# Nanobody design against a DUF2787 domain-containing protein

The target is a DUF2787 domain-containing protein from Gammaproteobacteria, and the sequence used may be one domain of it. The binder is a 126-residue nanobody (VHH).

Target sequence: MVMIEQHYGELSIDDALHSSLEALLNKYNISDNAERLVLNCRQMSYYRHRQGLHPIEVQLKRESTSSPWLVVFFASFSYPDDNSTTVEPELYFHLANRWCYQPDVGSTDLSHPEVQELLSVWMKAFARHLSRNVFDDVQLTMVGTFN

Starting nanobody: QVQLQESGGGLVMTGGSLRLSCAVSGRTYSIEFVAWFRQAPGKEREFVSGMLLIGGNTYSADSVKDRFTISRDKTKNTVYLQMNSLKPEDTAVYYCAAALEFYPSEYSEPSDYDYWGQGTQVTVSS

The site lies mostly on β-strands. It includes the target's aromatic Y92, H94, W99 and Y101, charged R36, K61 and E88, and polar S107, along with a loop bearing N97. Numbering runs sequentially along each chain and follows no antibody scheme.

Nothing here is measured in a lab: structures and outcomes are all computer predictions. Each variant is compared with the parent sequence, meaning the best design at that point.

## 1. S30L

The binder's S30, in CDR1, rests against the target's R36. Changing it to leucine is predicted to be tolerated, with no clear gain, and the parent sequence stays.

Leucine also lies against R36. Elsewhere, the binder's E101 gains a hydrogen bond to target N97, while its Y29 loses contact with target V38 and E57. These shifts may roughly cancel.

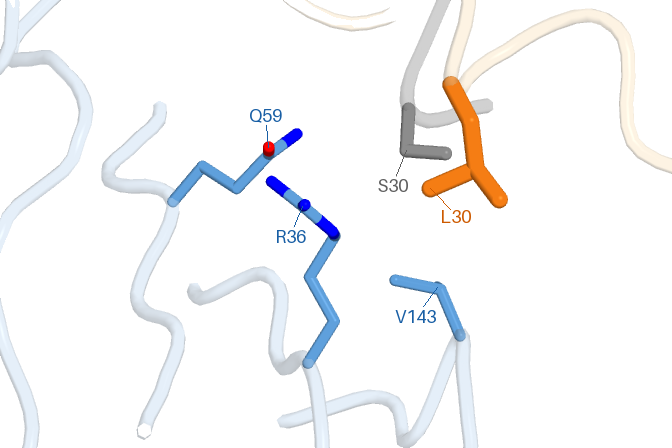
S30L, with the old side chain in gray, the new one in orange and the target's R36, Q59 and V143 in blue. Each close-up shows one of several predicted models, with close polar atoms joined by dashes; the description keeps to bonds found in a majority of the models.

## 2. I54K

In the binder's CDR2, I54 sits against the target's P89, Y92 and W99. With lysine here, the variant is predicted to bind worse and is set aside.

No reliable pose emerges, so the new contacts are unknown. A long, charged side chain is probably a poor match for this patch of rings.

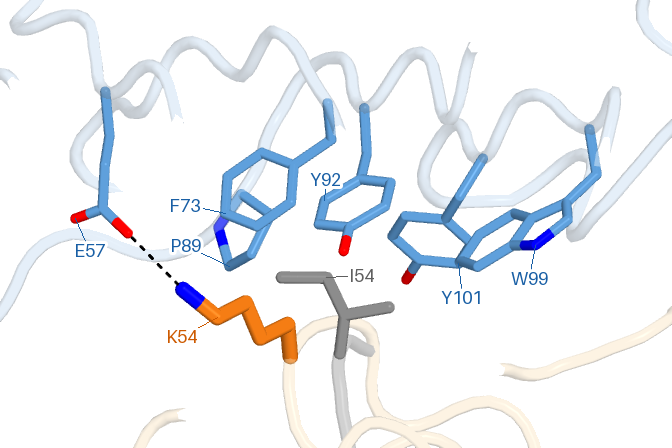
I54K near the target's P89, Y92, W99 and Y101.

## 3. I54T

The same binder isoleucine, touching target P89, Y92 and W99, becomes threonine. This change is predicted to be damaging, and I54 stays.

The binding pose is again uncertain. Threonine keeps isoleucine's β-branching but is smaller and carries a hydroxyl. Together with the lysine result, this suggests that the patch prefers a nonpolar partner.

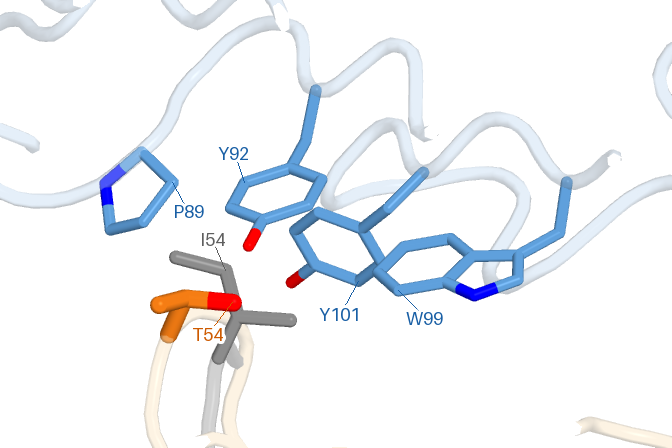
I54T beside the target's P89, Y92, W99 and Y101.

## 4. L52H

The binder's L52, also in CDR2, leans on the target's W99. The histidine variant is predicted to bind worse, leaving the parent sequence unchanged.

The complex is too uncertain for contacts to be read. A flat, polar imidazole may fit against the tryptophan less well than leucine's branched hydrocarbon does.

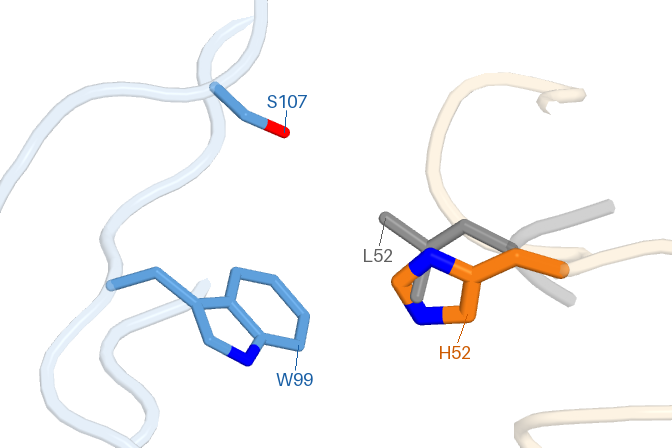
L52H with the target's W99 and S107.

## 5. Y103N

Y103, in the binder's CDR3, lies against N97 in a target loop. Replacing it with asparagine is predicted to be strongly advantageous, and this variant becomes the parent sequence.

N103 still touches N97, and the contact differences appear elsewhere. The binder's E32 now lies against target Y92 and hydrogen-bonds to it, and I54 trades target W99 for Y101. The binder's Y29 loses its hydrogen bond to target E57, and S30 leaves target R36. Removing a bulky ring may let the nanobody settle differently, although the local contact does not explain so large a gain.

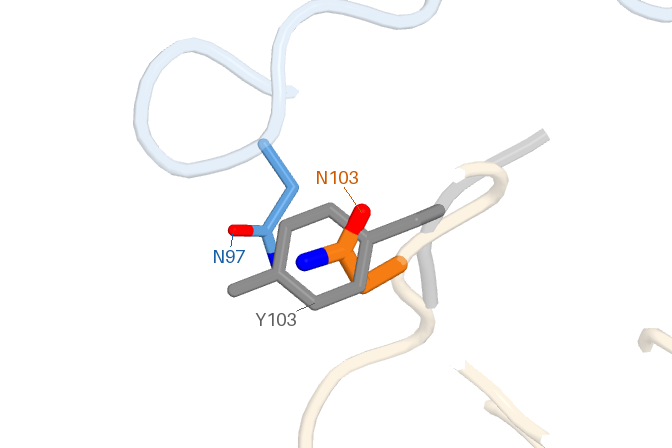
Y103N next to the target's N97.

## 6. S30L with N103 in place

In the new parent sequence, the binder's S30 has no consistent target contact. Changing it to leucine is now predicted to be advantageous, and L30 is carried forward.

This time leucine meets the target's V143, a hydrophobic pairing that plausibly explains the gain. In the first variant it met R36 instead, so the value of a change can depend on the rest of the binder.

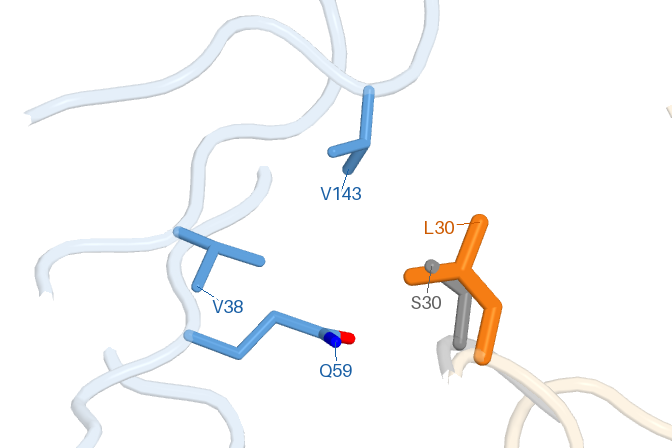
S30L near the target's V38, Q59 and V143.

## 7. E106K

The binder's E106, in CDR3, makes no lasting contact with the target. Reversing its charge with lysine is predicted to be tolerated, with about the same result as the parent sequence, and is not adopted here.

K106 does not engage the target either, which is probably why its charge matters so little.

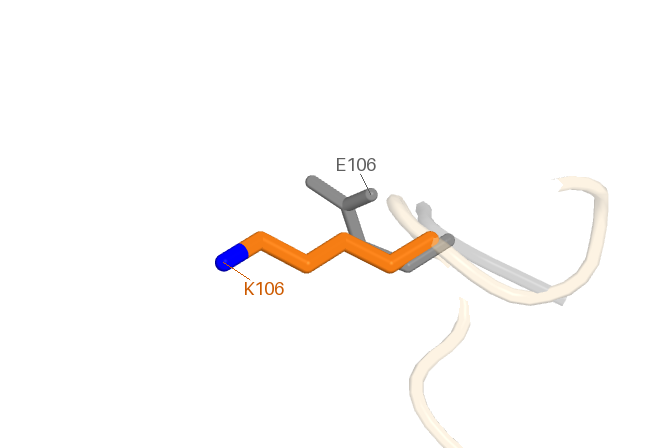
E106K, with no target residue close enough to be drawn.

## 8. I54V, N57D and E106K

In this parent sequence, the binder's I54 touches target P89, Y92, W99 and Y101, while N57 in CDR2 and E106 have no regular partners. With valine, aspartate and lysine at these respective positions, the variant is predicted to bind better. It becomes the parent sequence, carrying all three changes.

V54 keeps isoleucine's contacts, and K106 still makes none. D57 hydrogen-bonds to the backbone and side chain of target S107, as suits a carboxylate, which can accept bonds from both amide NH and hydroxyl groups. These bonds are a plausible source of the gain, but N57D is not tested apart from the other changes.

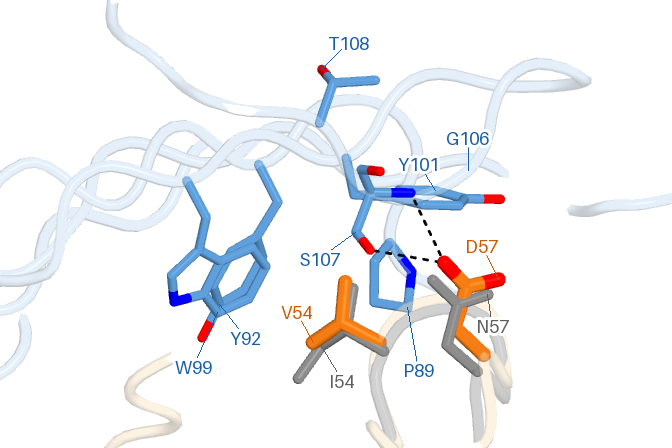
I54V and N57D with the target's P89, Y92, W99, Y101 and S107.

## 9. D57Y, E101S and F102Y

The binder's D57 hydrogen-bonds to target S107. In CDR3, E101 forms salt bridges with target R36 and K61 and lies against K61, V72 and H94. Its neighbor F102 rests on target W99, with backbone hydrogen bonds to N97 and W99. Changing these binder residues to tyrosine, serine and tyrosine is predicted to be severely damaging, and none of the changes is kept.

The pose shifts. Y57 lies against target V105 and G106, and S101 hydrogen-bonds to target N97 but has no salt bridges. Y102 keeps its hold on target W99 and adds S107, while the binder's L52 reaches target Y101. In CDR1, R27 and L30 leave target V143, and E32 loses its hydrogen bond to target Y92. Removing the carboxylates may be costly, but the effect cannot be assigned to any one change.

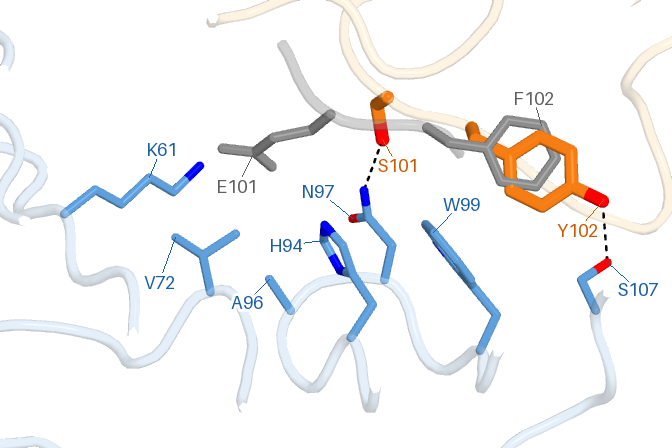
F102Y and E101S among the target's K61, V72, H94, N97, W99 and S107.

## 10. L30I, V54I and D57S

The binder's L30 touches target V143, V54 sits against target P89, Y92, W99 and Y101, and D57 bonds to target S107. The variant with isoleucine at 30 and 54 and serine at 57 is predicted to bind worse, so the parent sequence stands.

I30 keeps V143, which the binder's Y29 now touches too. I54 lacks the W99 contact, and S57 only grazes S107. The binder's E32 no longer lies against target Y92, nor its E101 against target H94. Losing the S107 bonds is a reasonable explanation, though the changes are not separated.

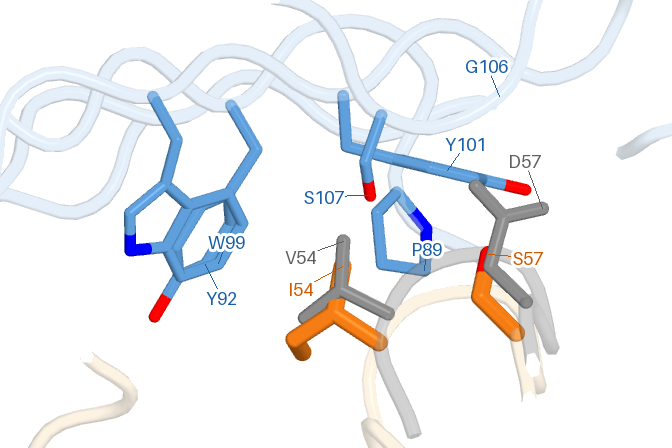
V54I and D57S near the target's P89, Y92, W99, Y101 and S107.

## 11. L52V

The binder's L52, which rests on target W99, is shortened to valine. This is predicted to be damaging, and leucine is retained.

V52 still reaches W99, but the binder's V54 no longer does, and E32 stops lying against target Y92. Being hydrophobic seems insufficient here: leucine's shape may also help seat the surrounding residues.

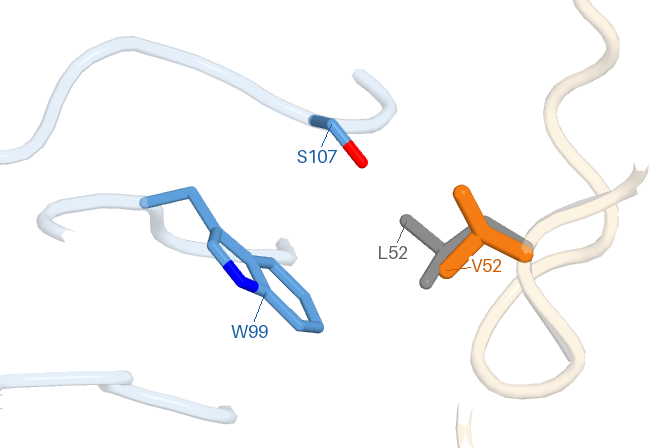
L52V beside the target's W99 and S107.

## 12. E32D

The binder's E32, in CDR1, hydrogen-bonds to target Y92 and H94 and lies along Y92. With aspartate, the variant is predicted to bind far worse and is dropped.

D32 keeps the hydrogen bond to Y92 but loses the one to H94, as well as the close fit against Y92. The charge is the same, so the missing methylene probably leaves the carboxylate short of the histidine.

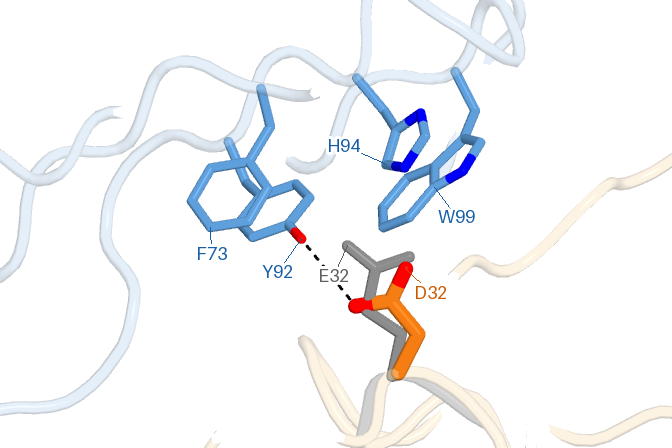
E32D with the target's F73, Y92, H94 and W99.

## 13. D57E

The binder's D57 hydrogen-bonds to the backbone and side chain of target S107. Lengthening it to glutamate is predicted to be tolerated. With no clear gain, D57 stays.

E57 in the binder makes the same bonds. Unlike position 32, this position appears able to place its carboxylate with either chain length.

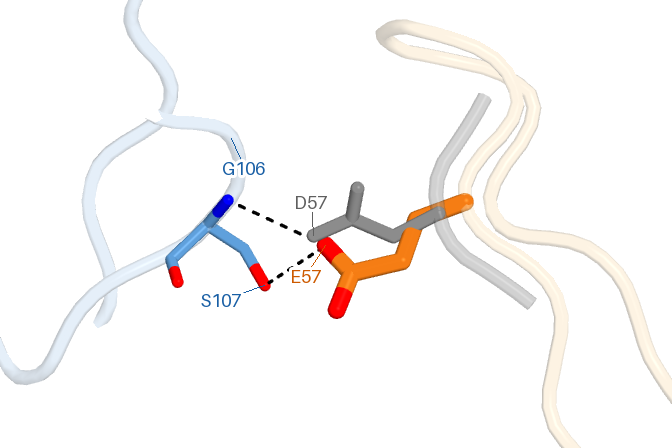
D57E next to the target's G106 and S107.

## 14. L52F

Phenylalanine replaces the binder's L52, the leucine against target W99. The change is predicted to be strongly damaging and is not carried forward.

F52 touches both W99 and Y101 on the target. However, the binder's V54 loses W99, and D57 loses its bond to the backbone of target S107. The larger ring may push CDR2 out of position. Taken with histidine and valine, this points to a space that suits leucine's particular size and shape.

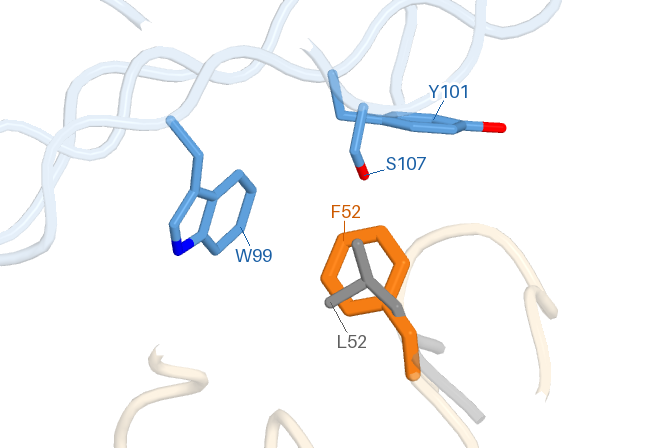
L52F near the target's W99, Y101 and S107.

## 15. E32L

The binder's E32, which lies along target Y92 and bonds to Y92 and H94, becomes leucine. This variant is predicted to bind much worse, and the parent sequence is kept.

L32 still rests against Y92, but its side chain cannot hydrogen-bond. The binder's V54 also loses target W99, and its E101 sits less closely against target K61. Both aspartate and leucine give up the H94 bond, suggesting that this position needs glutamate's reach and polar tip together.

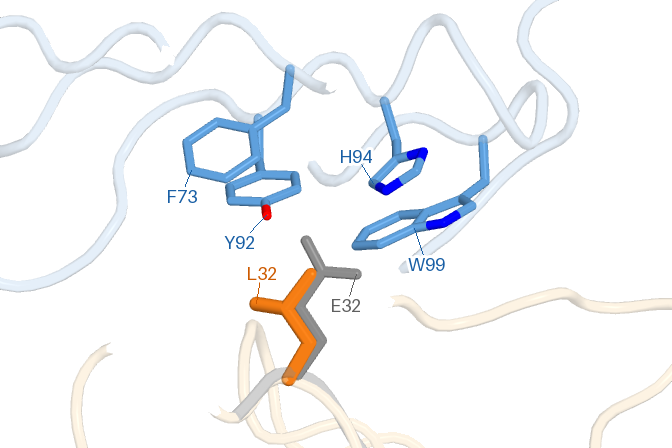
E32L with the target's F73, Y92, H94 and W99.

## The best design and what the target wants

The best design is variant 8, which differs from the start by S30L, I54V, N57D, Y103N and E106K. It is predicted to bind far better than the starting nanobody, and its interface is modelled with confidence.

Final nanobody: QVQLQESGGGLVMTGGSLRLSCAVSGRTYLIEFVAWFRQAPGKEREFVSGMLLVGGDTYSADSVKDRFTISRDKTKNTVYLQMNSLKPEDTAVYYCAAALEFNPSKYSEPSDYDYWGQGTQVTVSS

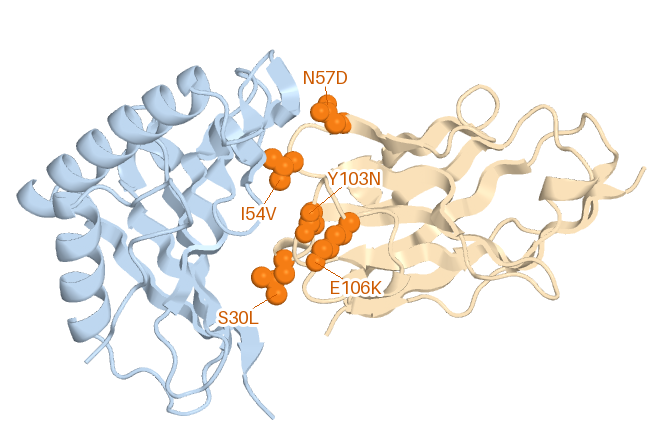
The whole final complex, with the target in pale blue, the binder in pale orange and the side chains that differ from the start as orange spheres.

The predictions favor a closely fitted nonpolar cover for the target's aromatic patch. The binder's L52, F102 and P104 surround target W99, and V54 spans target P89, Y92, W99 and Y101. Position 52 does best with leucine, and position 54 suits a branched hydrocarbon. At position 103, asparagine is strongly favored over tyrosine beside target N97, and with it in place, leucine at 30 is favored against target V143.

Around this patch, the predictions favor well-placed carboxylates: glutamate at binder position 32 for target Y92 and H94, and aspartate or glutamate at 57 for target S107. The binder's E101 pairs with target R36 and K61 and looks worth keeping, though it is never changed alone. The binder's R27, Y59 and K74 add polar links to the target's V143 backbone, S107 and E88 respectively, but are untested. Charge at binder position 106 appears to matter little.

The changes to avoid, on these predictions, are lysine or threonine at binder position 54, histidine, valine or phenylalanine at 52, and shortening the glutamate at 32 or making it nonpolar.